Side-chain replacements in a minibinder for an EF-hand protein

The starting design is an 88-residue minibinder that rests its first and third helices against an EF-hand domain-containing protein from Peronosporaceae. All structures here are modelled, and every verdict on binding is a prediction drawn from them, not a measurement.

Target sequence: MAPKKSTKAQEDGISENEVRALLIGKDGNLTRDFEAVLTRLFISFLEQPTDKSLTLEKLKDFSKICNDGKPFSDEEIKEIQTYFQCDENKGLTLKGFKDMYHTQSSAEPMETWRDMKKLGCVSLSE

Starting design: QSNKQKKKNYLEDLNIRFHYEAEEILKESGFEELIPLVLKIIDKIVEILYKLFLKMPDKFILKQFKLAEKLKDDIIDIIKKYVKKKKQ

Folding the sequences together gives this model.
Amino acid sequence: MAPKKSTKAQEDGISENEVRALLIGKDGNLTRDFEAVLTRLFISFLEQPTDKSLTLEKLKDFSKICNDGKPFSDEEIKEIQTYFQCDENKGLTLKGFKDMYHTQSSAEPMETWRDMKKLGCVSLSE
Amino acid sequence: QSNKQKKKNYLEDLNIRFHYEAEEILKESGFEELIPLVLKIIDKIVEILYKLFLKMPDKFILKQFKLAEKLKDDIIDIIKKYVKKKKQ
């Protein structure tokens, strides 16, 4: 019986270097297209359209989609709040959200690719 | 992805940003002749960071990345101060 290696094959044979180039530009910053996708995702998870940060509840809703129904653990939330920009209410800001994905994409771009597919982001050019 | 590969990937990306920022400062300040030397020093710094991070526990990986980022920012600030002093 074959292990679950089909998950990596379902990444369409696209190489890690090809994925990285879609996420991170030549200057090492997020590509314009990826930054736009992240901004759209952030806004879609705001509790109120006028909010400037993701509530803890909305951040957990986000993580459930990316992690097969498993929300961020308390330890993971603590790390996010420690290392990425949050506001006075401990909500993750847009800058924090982008920085979190910049960090993940630099370290493990294939995880970001899987997240984008689970979130319905089938194209990074838009 | 192994944590070793995650650290390698992150530091390679950090090095690209480090190079870009240092090059911009040196070009704008008229010190283009220093770019090869400065980038070589930066490459050595990042290499040392990688060797250090390989010896640290993987549960501190985000702390390691943030410390590396802060070191880059501090060195960039030092370069900015140097070029301002030399232009006067």
């Amino acid at each position: 019986m074959a292990p679950k290696k089909s998950t990596k094959a379902q990444e369409d044979g696209i190489s890690e270097n090809e994925v990285r180039a879609l996420l991170i530009g030549k200057d090492g910053n997020l590509t314009r297209d990826f930054e736009a996708v992240l901004t759209r995702l952030f806004i879609s998870f705001l509790e109120q359209p006028t909010d400037k940060s993701l509530t803890l509840e909305k951040l957990k809703d986000f993580s459930k989609i990316c992690n097969d129904g498993k929300p961020f653990s308390d330890e993971e939330i603590k790390e996010i709040q420690t290392y990425f920009q949050c506001d006075e209410n401990k909500g993750l800001t847009l800058k924090g959200f982008k920085d979190m994905y910049h960090t993940q994409s630099s370290a493990e771009p294939m995880e970001t690719w899987r997240d984008m597919k689970k979130l319905g982001c089938v194209s990074l050019s838009e | 992805q192994s944590n070793k590969q995650k650290k390698k990937n992150y530091l390679e990306d950090l090095n690209i940003r480090f190079h870009y920022e240092a090059e911009e400062i040196l070009k704008e300040s008229g010190f283009e002749e220093l770019i090869p030397l400065v980038l070589k020093i930066i490459d050595k710094i990042v290499e040392i960071l990688y060797k250090l991070f390989l010896k640290m526990p993987d549960k501190f990986i985000l702390k390691q990345f943030k410390l590396a980022e802060k070191l880059k920012d501090d060195i960039i600030d030092i370069i900015k101060k140097y070029v301002k002093k030399k232009k006067q």

Along the binder's first helix, Lys6, Asn9 and Tyr10 meet the target's Thr103 to Glu108 stretch, while Asp13, Ile16, Arg17 and Tyr20 cover the target's Ile24 to Gly28 loop and nearby His102 and Ser106. From the third helix, Leu62, Lys63 and Lys66 gather around target Tyr83, and Phe65 lies against target Thr103 and Ala107. This design is the first template, the best design so far, from which each candidate is made.

What follows from Phe60Thr, in a binder loop that has no lasting contact with the target? The candidate is a better predicted binder and becomes the template. Thr60 makes no lasting contact either, so the interface contacts do not explain the gain.

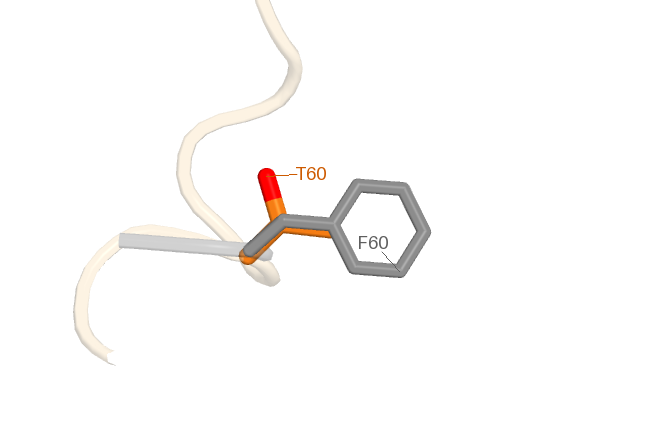
Phe60Thr, with the old side chain gray and the new one orange; target residues, blue in the close-ups, are too distant to appear here. Each close-up shows one of several predicted models, with close polar atoms joined by dashes; the discussion ignores those that don't recur across predictions.

The binder's Gln1 hydrogen-bonds to target Glu16 and leans on target Glu108. How does Gln1Met fare? Predicted affinity is about the same, and the template keeps glutamine. Methionine still touches Glu108 but loses the hydrogen bond, which suggests that this bond at the tip of the chain contributes little.

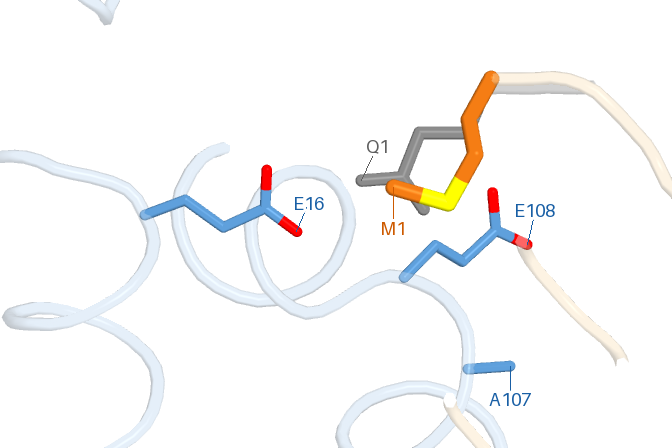
Gln1Met beside target Glu16, Ala107 and Glu108.

Binder Lys6 lies against target Glu108 and forms a salt bridge with it. What does Lys6Ser do? The modelled interaction is essentially unchanged, and lysine stays. Serine touches Glu108 and hydrogen-bonds to it, while binder Gln1 loses its bond to target Glu16. A small polar group can apparently stand in for the charge pair.

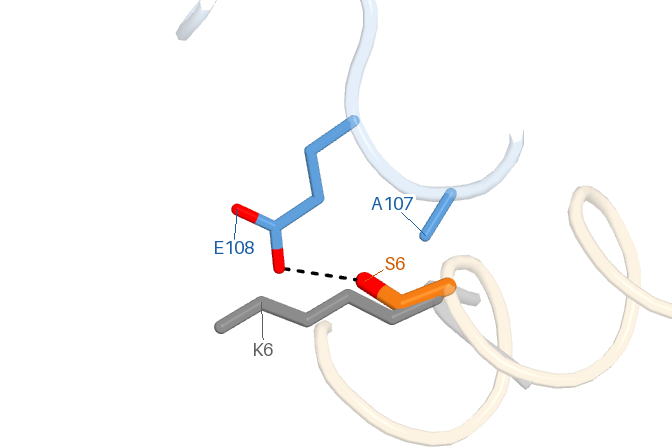
Lys6Ser beside target Ala107 and Glu108.

What if the same lysine, paired with target Glu108, undergoes Lys6Arg? Predicted affinity falls sharply, and the candidate is dropped. Arginine keeps the salt bridge and also reaches target Ala107, but binder Tyr10 loses contact with target Thr103. The broader guanidinium group may shift the helix, so conserving charge seems not to be enough.

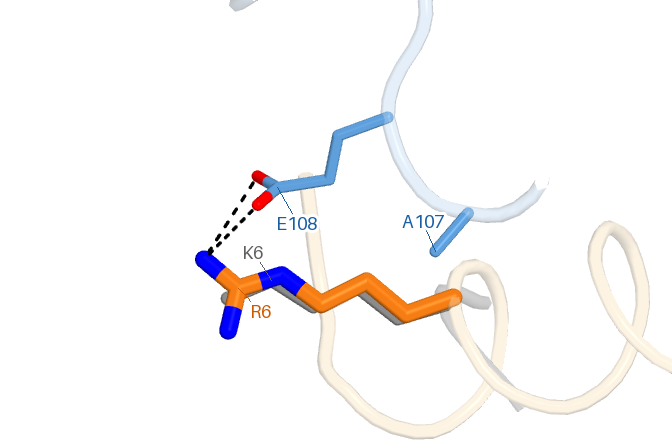
Lys6Arg beside target Ala107 and Glu108.

Binder Phe65 covers target Thr103 and Ala107. What is the effect of Phe65Met? The candidate is a much poorer predicted binder, so phenylalanine remains. No reliable bound arrangement emerges, leaving the new contacts unknown. A flat, rigid ring plausibly covers these small target side chains better than a flexible chain can.

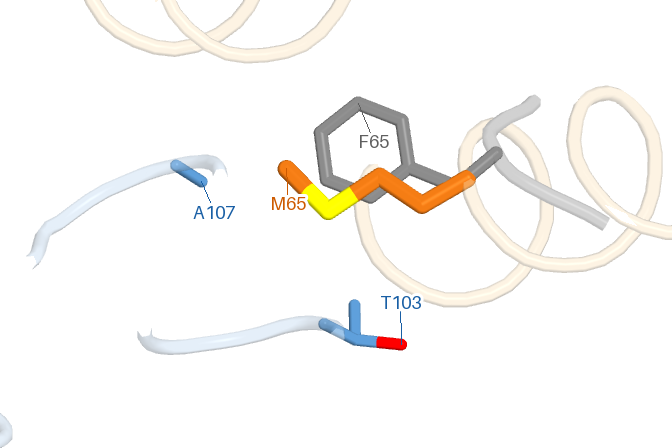
Phe65Met with target Thr103 and Ala107.

Binder Leu62 nestles against target Glu79, Tyr83 and Phe84. How does Leu62His compare? It is predicted to weaken binding greatly and is set aside. The binder cannot be placed with confidence, perhaps because a polar imidazole suits the target's aromatic rings less well than a branched hydrocarbon does.

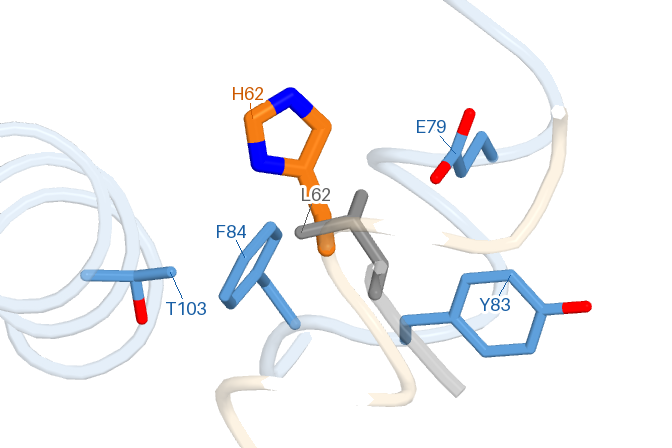
Leu62His among target Glu79, Tyr83, Phe84 and Thr103.

What does Leu62Gln do at that same patch of target Glu79, Tyr83 and Phe84? The modelled interaction gets much weaker, and leucine is retained. Glutamine touches Glu79 and Tyr83, but both it and binder Lys66 lose touch with Phe84. Taken with histidine, this suggests that the patch needs a nonpolar partner.

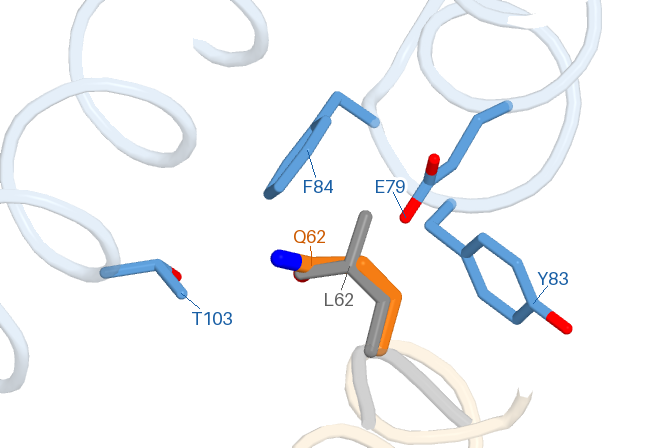
Leu62Gln among target Glu79, Tyr83, Phe84 and Thr103.

Lys6Phe puts an aromatic ring where the binder has its salt bridge to target Glu108. What results? Predicted affinity is far lower, and the template stands. The model gives no dependable placement. Since serine is tolerated here and arginine is not, bulk at the end of the side chain is a likelier cause than lost charge alone.

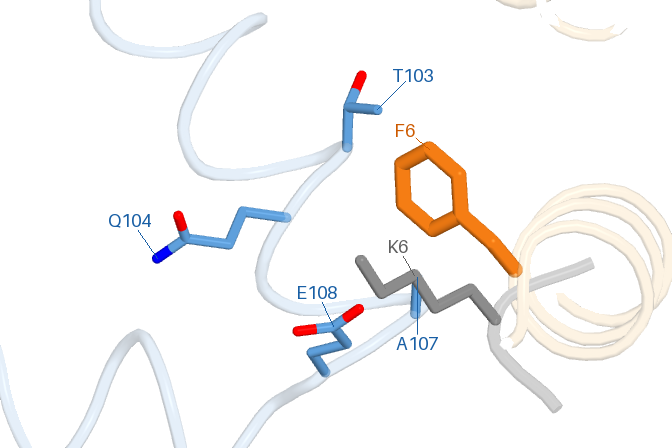
Lys6Phe with target Thr103, Gln104, Ala107 and Glu108.

Binder Gln5 only grazes target Ala107. What comes of Gln5Asp? Predicted affinity holds about level, and the replacement is not adopted. Aspartate brushes Ala107 just as lightly, so the position probably lies too near the rim for the added charge to count.

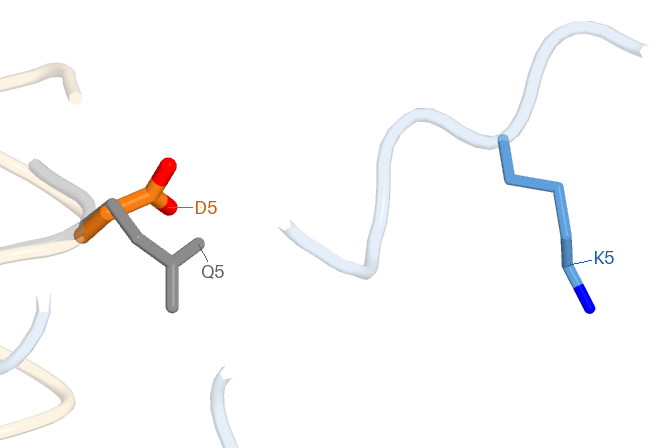
Gln5Asp with target Lys5.

Binder Asp13 touches target Ile24 and Ser106, hydrogen-bonding to the serine. How does Asp13Asn turn out? Predicted affinity rises, and Asn13 joins Thr60 in the template. Asparagine keeps the Ser106 bond, exchanges contact with Ile24 for target Gly28, and hydrogen-bonds to the Gly28 backbone, while binder Arg17 gives up its own bond there. The likely advantage is that an amide can donate a hydrogen bond to a backbone carbonyl, which a charged carboxylate cannot.

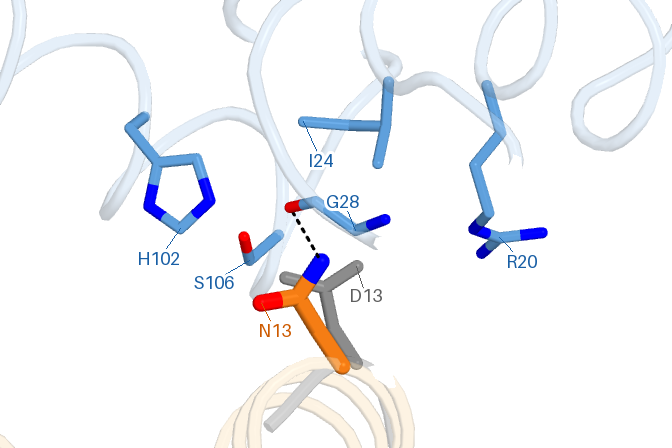
Asp13Asn among target Arg20, Ile24, Gly28, His102 and Ser106.

Ser29, farther along the binder's first helix, has no persistent target contact. Does Ser29Ala matter? The candidate is a comparable predicted binder, and serine stays. Alanine also stays clear of the target, and its general preference for helices brings no evident benefit.

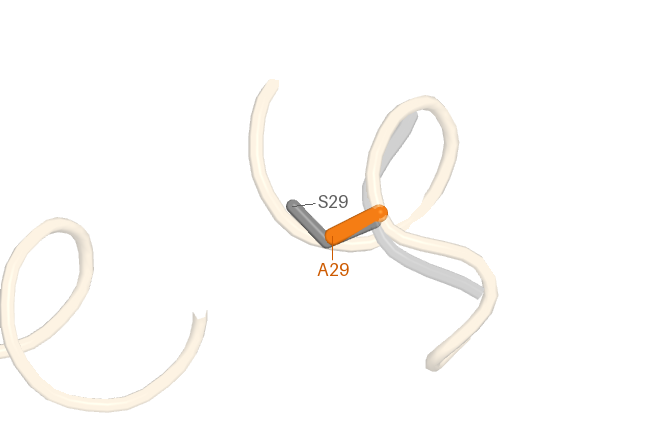
Ser29Ala, with no target residue near enough to show.

Binder Ile16 rests on Asp27 in the target's loop. What happens with Ile16Ser? Predicted affinity falls steeply, so the template keeps isoleucine. Serine only skims target Lys26 and Asp27. It is probably too small and polar to supply the surface that the loop rests against.

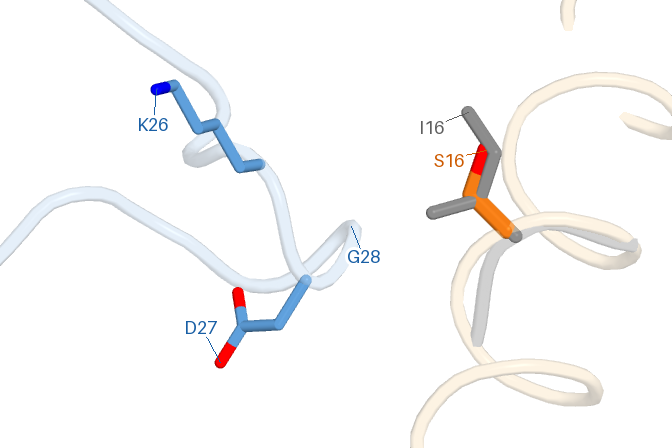
Ile16Ser beside target Lys26, Asp27 and Gly28.

In the current template, Arg17 lies against target Gly28 and His102. What does Arg17Leu bring? The candidate is a far poorer predicted binder and is discarded. Its position on the target is uncertain. Leucine may lack the reach or the polar tip that this site favors.

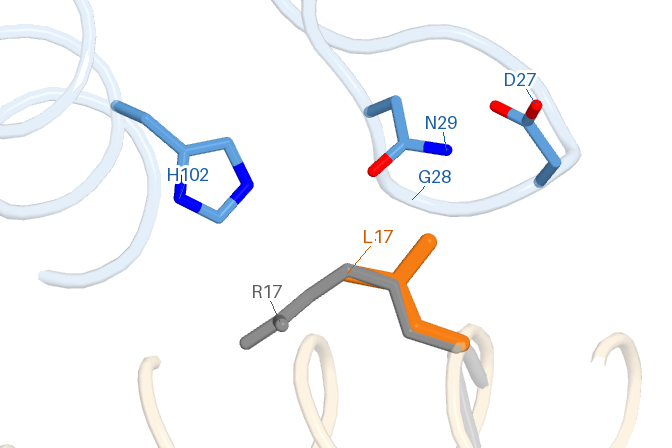
Arg17Leu laid onto the template's pose, with target Asp27, Gly28, Asn29 and His102.

How does Arg17Phe fare, with a ring replacing the arginine beside target Gly28 and His102? The modelled interaction gets far weaker, and arginine remains. There is no trustworthy pose from which to read contacts, but a large side chain alone appears not to substitute for a long, charged one.

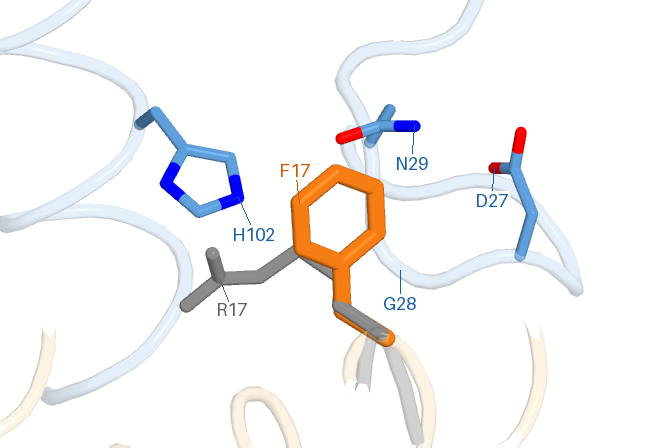
Arg17Phe laid onto the template's pose, with target Asp27, Gly28, Asn29 and His102.

Ile16Val removes one carbon from the binder side chain that meets target Asp27. What is the consequence? Predicted affinity hardly moves, and the template is unchanged. Valine preserves the Asp27 contact, so it seems to offer enough nonpolar surface where serine does not.

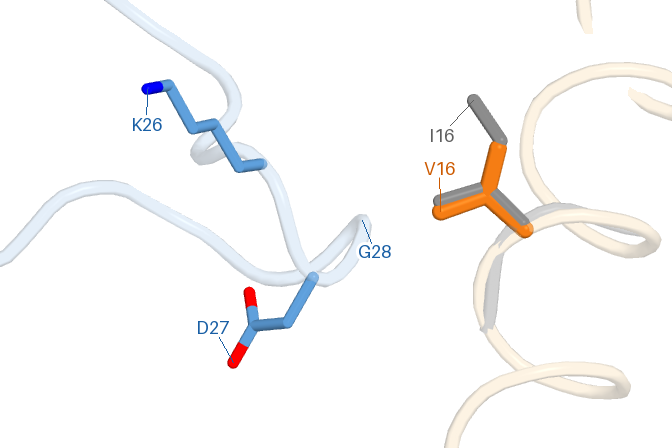
Ile16Val beside target Lys26, Asp27 and Gly28.

Glu69, in the binder's third helix, does not consistently touch the target. What does Glu69Asp do? It is predicted to strengthen binding, and Asp69 enters the template. The shorter side chain keeps the negative charge and likewise lacks a regular target partner, so the contacts leave this result unexplained.

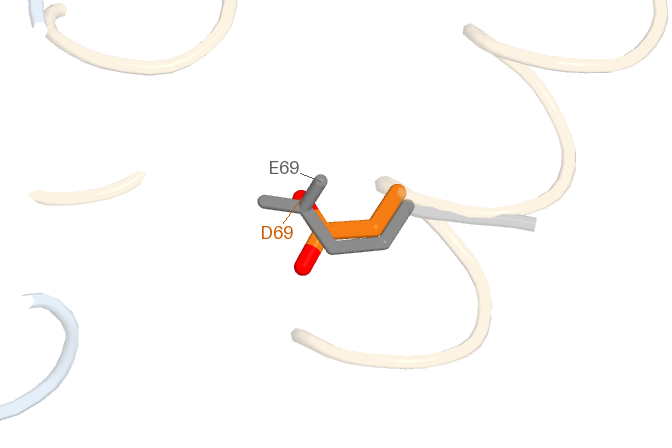
Glu69Asp, with no target residue near enough to show.

What about Arg17Met, which swaps the binder's arginine at target Gly28 and His102 for an unbranched, neutral chain? Predicted affinity is much lower, and the candidate is not kept. The model settles on no convincing placement. With leucine, phenylalanine and methionine all faring alike, the guanidinium group probably matters, possibly through attraction to nearby target Asp27, although the template shows no salt bridge there.

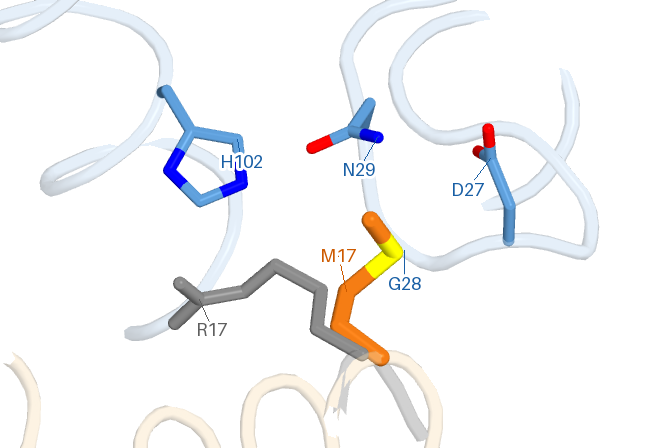
Arg17Met laid onto the template's pose, with target Asp27, Gly28, Asn29 and His102.

How does Ile16Met affect the binder, given that isoleucine sits against target Asp27? The modelled interaction is about as strong as before, and isoleucine stays. Methionine lies against target Lys26 and Gly28 instead, and binder Asn13 gains a hydrogen bond to target His102. Nonpolar contact with the loop seems to count for more than exactly which residue is touched.

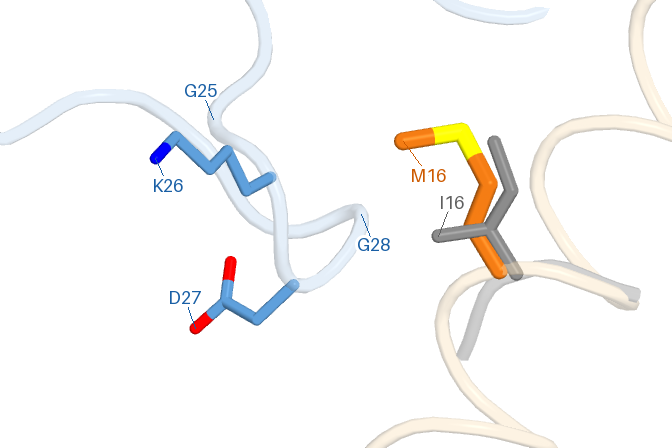
Ile16Met beside target Gly25, Lys26, Asp27 and Gly28.

The best design overall carries Phe60Thr, Asp13Asn and Glu69Asp, and it is a far better predicted binder than the starting design.

Final design: QSNKQKKKNYLENLNIRFHYEAEEILKESGFEELIPLVLKIIDKIVEILYKLFLKMPDKTILKQFKLADKLKDDIIDIIKKYVKKKKQ

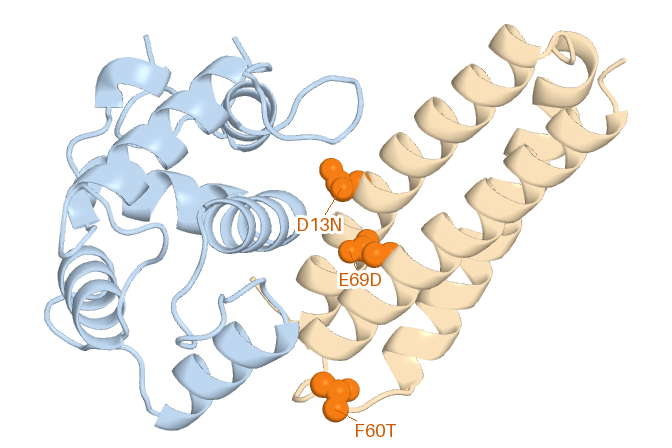
The final complex, with the target pale blue, the binder pale orange and the side chains that differ from the start as orange spheres.

For this target, the predictions favor a binder whose third helix offers well-fitted nonpolar groups: leucine at position 62 against target Tyr83 and Phe84, and phenylalanine at 65 over target Thr103 and Ala107. On the first helix they favor asparagine at 13, bonding to both target Gly28 and Ser106, a nonpolar side chain such as isoleucine, valine or methionine at 16, and arginine at 17. Position 6 accepts lysine or serine opposite target Glu108. Binder Asn9, Tyr10, Tyr20, Lys63 and Lys66 also line the interface, though their preferences are untested.

Away from direct contact, the predictions prefer threonine at binder position 60 and aspartate at 69, and they are indifferent to the replacements tried at 1, 5 and 29. They argue against polar residues at 62, methionine at 65, serine at 16, nonpolar substitutes at 17, and bulky arginine or phenylalanine at 6.